The target is a carrier domain-containing protein from Bordetella. Its binding site spans a glutamate-rich helix and a neighbouring stretch of loop with both acidic and basic side chains.

Target sequence: MKNTSLEEFIESFLTACDFVEDVRVTGQSRFDEMADFDSLAMLGVIIMMEAEYGRPVTADKVFTLGTVGALHAYAQGAA

The binder was an antibody Fv, starting from these VH and VL sequences: VH: QITLKESGPTLVKPTQTLTLTCTVSGFSLSDSEMHWIRQPPGKALEWLGVIYVAGRKYYNAAFMSRLTITKDNSKNQVVLTMNNMDPVDTATYYCAREDAAAGALVYWGQGTLVTVSS VL: DIQMTQSPSSLSASVGDRVTITCKASQDIYRYLAWYQQKPGKAPKLLIYDASSRFTGVPDRFSGSGYGTDFTFTISSLQPEDIATYFCQQTKSVRDTFGQGTKLEIK

Backbone model:
Amino acid sequence: MKNTSLEEFIESFLTACDFVEDVRVTGQSRFDEMADFDSLAMLGVIIMMEAEYGRPVTADKVFTLGTVGALHAYAQGAA
Amino acid sequence: QITLKESGPTLVKPTQTLTLTCTVSGFSLSDSEMHWIRQPPGKALEWLGVIYVAGRKYYNAAFMSRLTITKDNSKNQVVLTMNNMDPVDTATYYCAREDAAAGALVYWGQGTLVTVSS
Amino acid sequence: DIQMTQSPSSLSASVGDRVTITCKASQDIYRYLAWYQQKPGKAPKLLIYDASSRFTGVPDRFSGSGYGTDFTFTISSLQPEDIATYFCQQTKSVRDTFGQGTKLEIK
Repeated sequence: MKNTSLEEFIESFLTACDFVEDVRVTGQSRFDEMADFDSLAMLGVIIMMEAEYGRPVTADKVFTLGTVGALHAYAQGAA
Repeated sequence: QITLKESGPTLVKPTQTLTLTCTVSGFSLSDSEMHWIRQPPGKALEWLGVIYVAGRKYYNAAFMSRLTITKDNSKNQVVLTMNNMDPVDTATYYCAREDAAAGALVYWGQGTLVTVSS
Repeated sequence: DIQMTQSPSSLSASVGDRVTITCKASQDIYRYLAWYQQKPGKAPKLLIYDASSRFTGVPDRFSGSGYGTDFTFTISSLQPEDIATYFCQQTKSVRDTFGQGTKLEIK
């Protein structure tokens, strides 16, 4: 289980999503208010969560968590 | 205590290259998203660019042909380089640290006025 | 780029007045908007992020609201120390843009 700051998590998240446009991501960013967050970006996030953090997620879990900050907290061991 | 301080020349001649250094303390650049912003006298703030934790960079499209942002985590320094300066580039230059939880610029340097004239 | 149009460009009010400043985005920015206060000769200070969230230590008289393209910043009861220029900033795009500012004066 990888222990990282929110800022480091955001960098991994941006790499995983590989957005075409210059998308700003913060801890307040919501997946349902992120127009560029498509199915390929979601797949990248799911792979990143398993490969880098050892915490598998489904698409439904990601949207239930709701924000990038909540996803980071989950990556760090939160429920 | 978090501090940011901009340093460099206060007077630059037209066509010269400006180099400004933001020296930080009280936090690690390896965990920080750092921005440069300028403000011409009496005018609005103008965002110049950002450098992310691992060195990912984004620039204002109006300046990207002459603007470079770099950092040295070991020296706690972020450097702005702007080529081909013109009198319209006269401004106070700020560095700022983003608070990733708030998604906004919380910590700012005091700013340094750079005058571009003959 | 996302254009931010702020109004009014200046205003004059009395101590105790309710002050309202607006900011309009050229496209949908959801809630991703910040408000800053800048006093003469000083760097900007964050007041509001995410359209309506007060930053730590910011007095309750400062508030923000809005969603999408139309945003409002309010000082519920103007104090003498609130003389400043106020800026909005969209935070949806990595390429930040600021409103042109509103200069607030006491009459």

Residues are numbered sequentially along each chain, not by an antibody scheme. Every structure and outcome here is a computed view of the interface, not a laboratory measurement. Each design made one mutation in the parent sequence, meaning the best one up to that point.

## Design 1: VL Tyr32 to Gln

Carrying VL Tyr32 to Gln, the binder was predicted to bind about as well as the parent sequence, which was kept. In CDR-L1, the tyrosine had rested against target Ser29 and Glu33 and hydrogen-bonded to the backbone of Arg30 and Glu33. Glutamine only grazed Ser29. Contacts also shifted elsewhere, with VL Ser93 replacing VL Lys92 as a hydrogen-bond partner of target Arg24, but they do not clearly explain why the loss was tolerated.

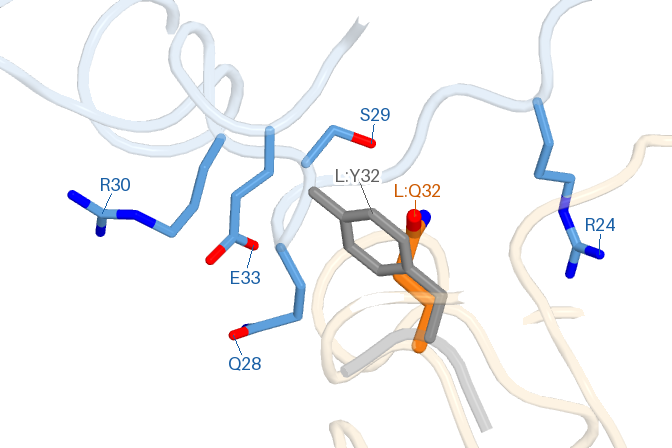
VL Tyr32 to Gln, with the old side chain in gray, the new one in orange, and target residues including Ser29, Arg30 and Glu33 in blue. The close-ups each come from a single predicted structure, whose polar contacts are dashed; some don't hold up in repeat predictions, and the text doesn't count them.

## Design 2: VH Arg56 to Asn

Once VH Arg56 was changed to Asn, the binder was expected to grip the target far more loosely. This CDR-H2 arginine had formed a salt bridge with target Glu11, lain against Leu14 and hydrogen-bonded to Thr15. Asparagine is short and neutral, and probably could not span those three partners. The mutant could not be placed reliably on the target, and arginine stayed.

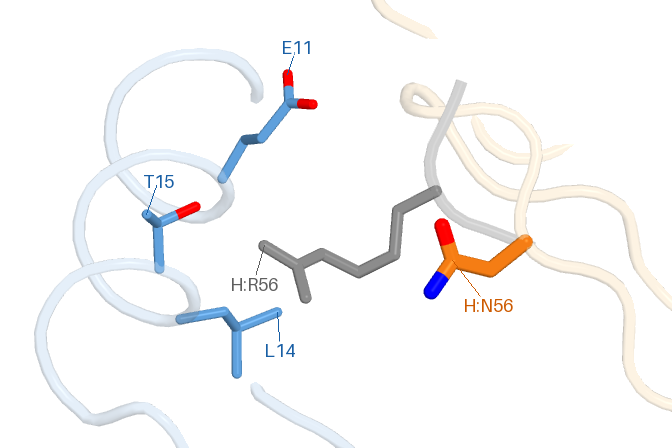
VH Arg56 to Asn, beside target Glu11, Leu14 and Thr15.

## Design 3: VH Val53 to Pro

VH Val53 to Pro was flagged for a predicted affinity gain. Valine in CDR-H2 had touched target Glu7, whereas proline touched both Glu7 and Glu8. Nearby, the backbones of VH Gly55 and Arg56 gained hydrogen bonds to target Glu11. Proline restricts backbone motion, so it may have held the loop in a shape that suited the helix. This design became the parent sequence.

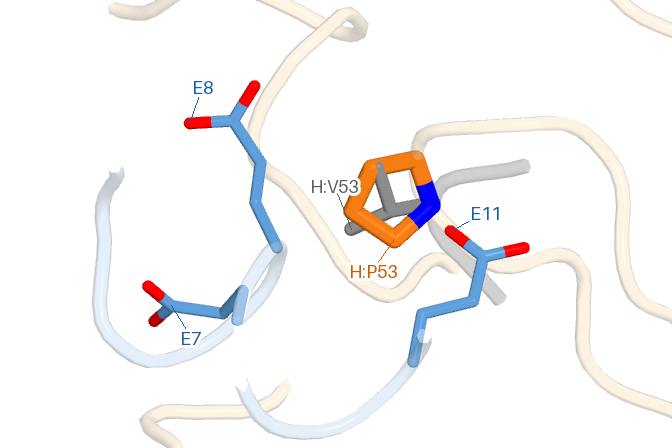
VH Val53 to Pro, with target Glu7, Glu8 and Glu11.

## Design 4: VH Arg56 to Val

When VH Arg56 to Val was introduced, the modelled interaction weakened sharply, and the mutation was dropped. In the new parent sequence, arginine lay along target Glu11 and Leu14 and still hydrogen-bonded to Thr15. Valine gave no trustworthy model of the complex. It is hydrophobic, but presumably lacked the reach and polar tip needed here.

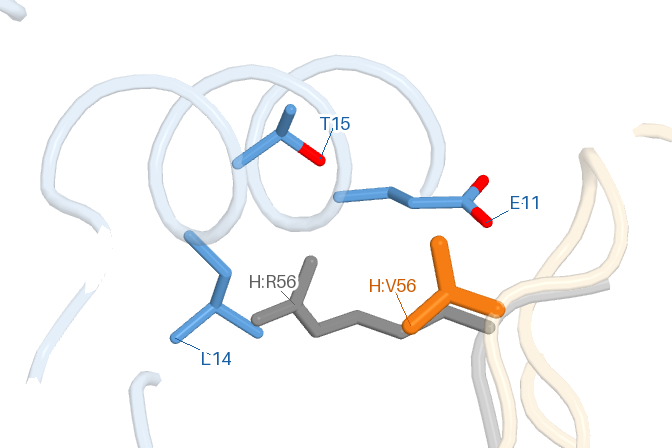
VH Arg56 to Val, near target Glu11, Leu14 and Thr15.

## Design 5: VH Glu98 to Arg

As for VH Glu98 to Arg, the binder ended up with far worse predicted binding. The CDR-H3 glutamate had formed a salt bridge with target Arg24. Reversing its charge likely turned attraction into repulsion, although the mutant's position on the target was too uncertain to show this. Glutamate was retained.

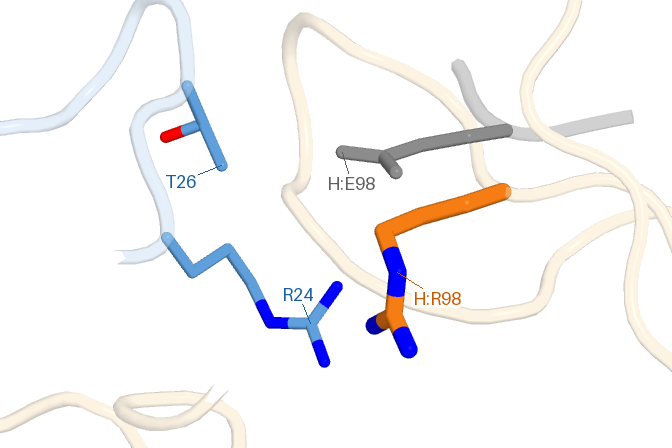
VH Glu98 to Arg, with target Arg24 and Thr26.

## Design 6: VH Ser32 to Arg

VH Ser32 to Arg left the Fv a much weaker binder in the prediction and was set aside. The CDR-H1 serine had only brushed target Glu7. A positive charge near that glutamate might look attractive, but no dependable bound arrangement emerged. One possibility is that arginine was too bulky for this spot in the loop.

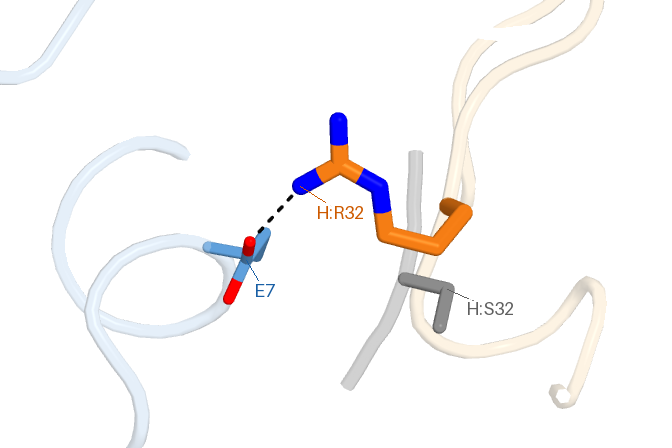
VH Ser32 to Arg, beside target Glu7.

## Design 7: VH Arg56 to Tyr

With VH Arg56 to Tyr, the binder was predicted to be far weaker than the parent sequence. Arginine's contacts with target Glu11, Leu14 and Thr15 gave way to a complex that could not be modelled with confidence. A large aromatic side chain thus went the way of asparagine and valine, suggesting a need for positive charge, flexible reach or both. Arginine again stayed.

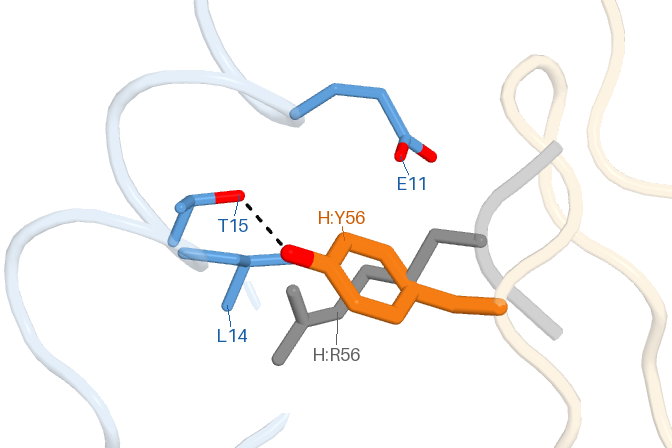
VH Arg56 to Tyr, alongside target Glu11, Leu14 and Thr15.

## Design 8: VL Tyr49 to Phe

After VL Tyr49 to Phe, the binder was expected to hold the target about as tightly as before. At this framework position, both rings lay against target Gln28, so the hydroxyl appeared dispensable. A salt bridge from VL Asp96 to target Arg24, seen in the starting design, also reappeared. The parent sequence was unchanged.

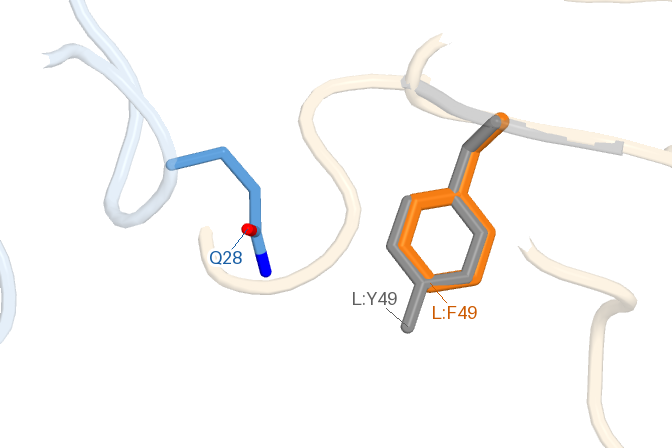
VL Tyr49 to Phe, next to target Gln28.

## Design 9: VL Tyr32 to Trp

VL Tyr32 to Trp registered as a predicted affinity loss. Tryptophan leaned on target Gln28 and Ser29, giving up tyrosine's packing against Glu33 and its hydrogen bonds to the target backbone. VL Tyr67 also lost its hydrogen bond to target Glu33, though VL Arg31 gained one to the backbone of target Gln28. Since glutamine had shed tyrosine's contacts without penalty, the larger ring disturbing its neighbours is the likelier cause. Tyrosine was kept.

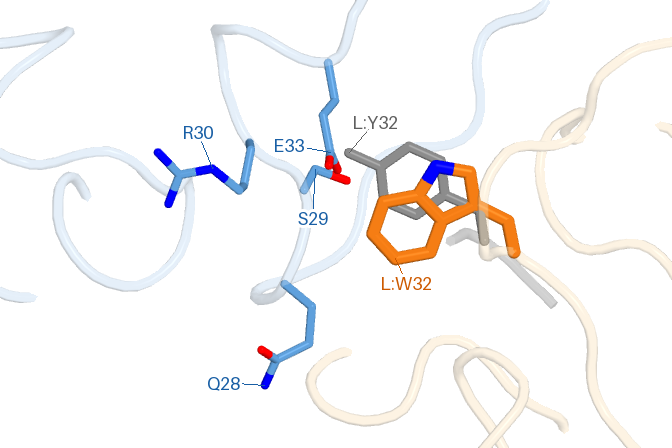
VL Tyr32 to Trp, with target Gln28, Ser29, Arg30 and Glu33.

## Design 10: VH Glu33 to Ile

Once VH Glu33 to Ile was introduced, the computed interaction strengthened greatly. Both side chains at this CDR-H1 position sat against target Glu7. Isoleucine probably helped by keeping that packing without pressing one acidic residue against another. VH Pro53 also gained contact with target Glu11, and the backbone of VH Ala100 gained a hydrogen bond to target Glu7. This design became the parent sequence.

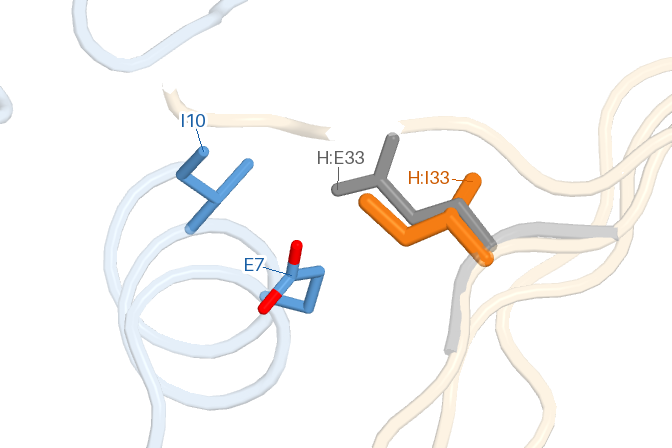
VH Glu33 to Ile, beside target Glu7 and Ile10.

## Design 11: VH Ala100 to His

With VH Ala100 to His, predicted binding ended up far worse. The CDR-H3 alanine had nestled against target Leu6 and Glu7, its backbone hydrogen-bonding to Glu7 and to the backbone of Gly27. Histidine kept the packing and made its own hydrogen bond to Glu7, but both backbone bonds disappeared. Its bulk may have kept the loop from seating closely, and alanine remained.

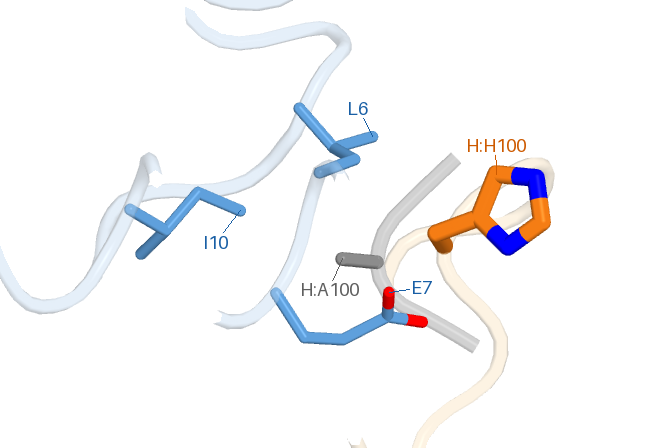
VH Ala100 to His, with target Leu6, Glu7 and Ile10.

## Design 12: VH Gly103 to Tyr

VH Gly103 to Tyr made for a far weaker predicted binder and was not carried forward. The CDR-H3 glycine had lightly touched target Arg24 and Thr26. Tyrosine settled against Thr26, while VL Asp50 lost contact with target Gln28. That exchange hardly explains so large a drop, but the loop may need glycine's small size or backbone freedom.

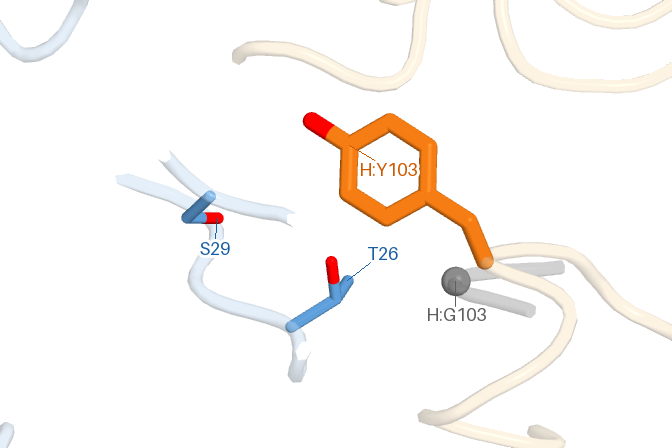
VH Gly103 to Tyr, near target Thr26 and Ser29.

## Design 13: VH Ala100 to Leu

Carrying VH Ala100 to Leu, the binder was predicted to be much weaker than the parent sequence, which was retained. Leucine reached beyond target Leu6 and Glu7 to Ile10 and Thr26. Like histidine, however, it lost alanine's backbone hydrogen bonds to target Glu7 and Gly27. Together, the two mutations suggest that a close backbone approach mattered more than extra packing.

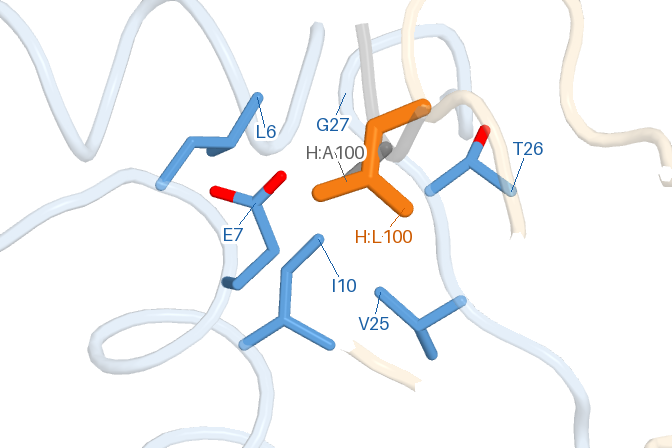
VH Ala100 to Leu, among target residues including Leu6, Glu7, Ile10, Thr26 and Gly27.

## Design 14: VL Arg95 to Gln

Once VL Arg95 became Gln, the binder was expected to grip the target more tightly. This CDR-L3 arginine had formed a salt bridge with target Asp22 in the starting design, but in the parent sequence it merely rested against it. Glutamine made a hydrogen bond to Asp22, perhaps because its shorter side chain fitted the gap better. This design became the parent sequence.

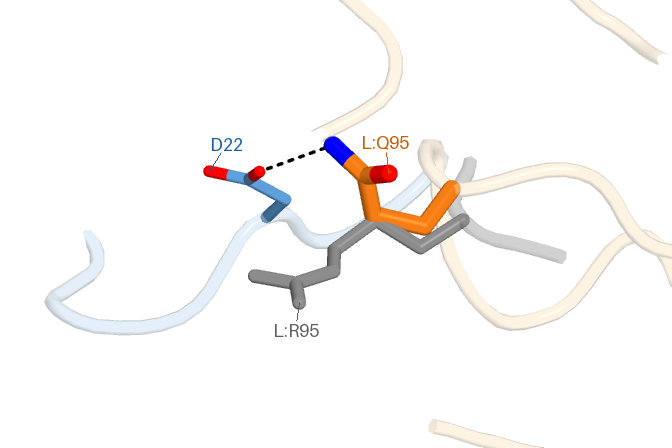
VL Arg95 to Gln, next to target Asp22.

## Design 15: VH Ser30 to Thr

VH Ser30 to Thr was flagged as making little difference to predicted affinity. Both residues only skimmed target Glu8 from CDR-H1, so the added methyl group probably had little to engage. Serine was kept.

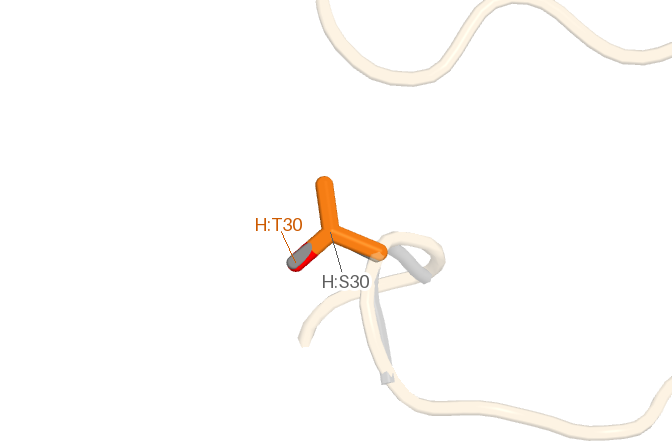
VH Ser30 to Thr, with no target residue close enough to be drawn.

## What the predictions favor

Design 14 was the best overall, combining VH Val53 to Pro, VH Glu33 to Ile and VL Arg95 to Gln. Its predicted binding was far better than the starting design's, and its interface was modelled with confidence.

Final sequences: VH: QITLKESGPTLVKPTQTLTLTCTVSGFSLSDSIMHWIRQPPGKALEWLGVIYPAGRKYYNAAFMSRLTITKDNSKNQVVLTMNNMDPVDTATYYCAREDAAAGALVYWGQGTLVTVSS VL: DIQMTQSPSSLSASVGDRVTITCKASQDIYRYLAWYQQKPGKAPKLLIYDASSRFTGVPDRFSGSGYGTDFTFTISSLQPEDIATYFCQQTKSVQDTFGQGTKLEIK

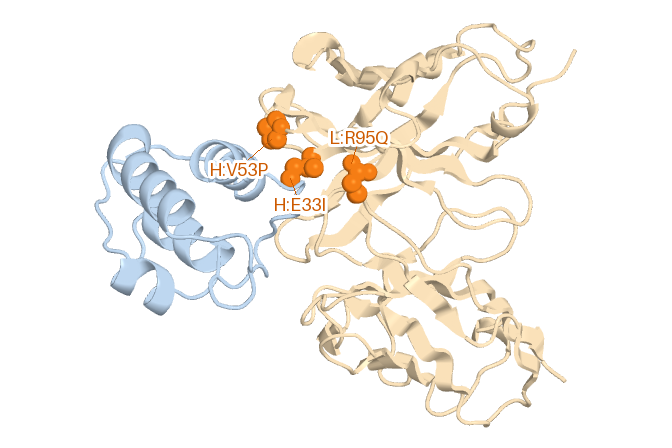
The whole final complex, with the target in pale blue, the binder in pale orange and the side chains that differ from the start as orange spheres.

Along the target's acidic helix, the predictions favor an uncharged, hydrophobic isoleucine at VH 33, a loop-constraining proline at VH 53 and a long, positive arginine at VH 56. On the target's loop, they favor an acidic VH Glu98 opposite Arg24 and a neutral, hydrogen-bonding VL Gln95 opposite Asp22. Between the two regions, CDR-H3 fared best with small residues at VH 100 and 103.

There was more latitude elsewhere: VH 30 accepted threonine, VL 49 phenylalanine and VL 32 glutamine. The predictions argue against replacing VH Arg56, leaving an acid at VH 33, putting arginine at VH 32 or 98, and adding bulk at VH 100, VH 103 or VL 32.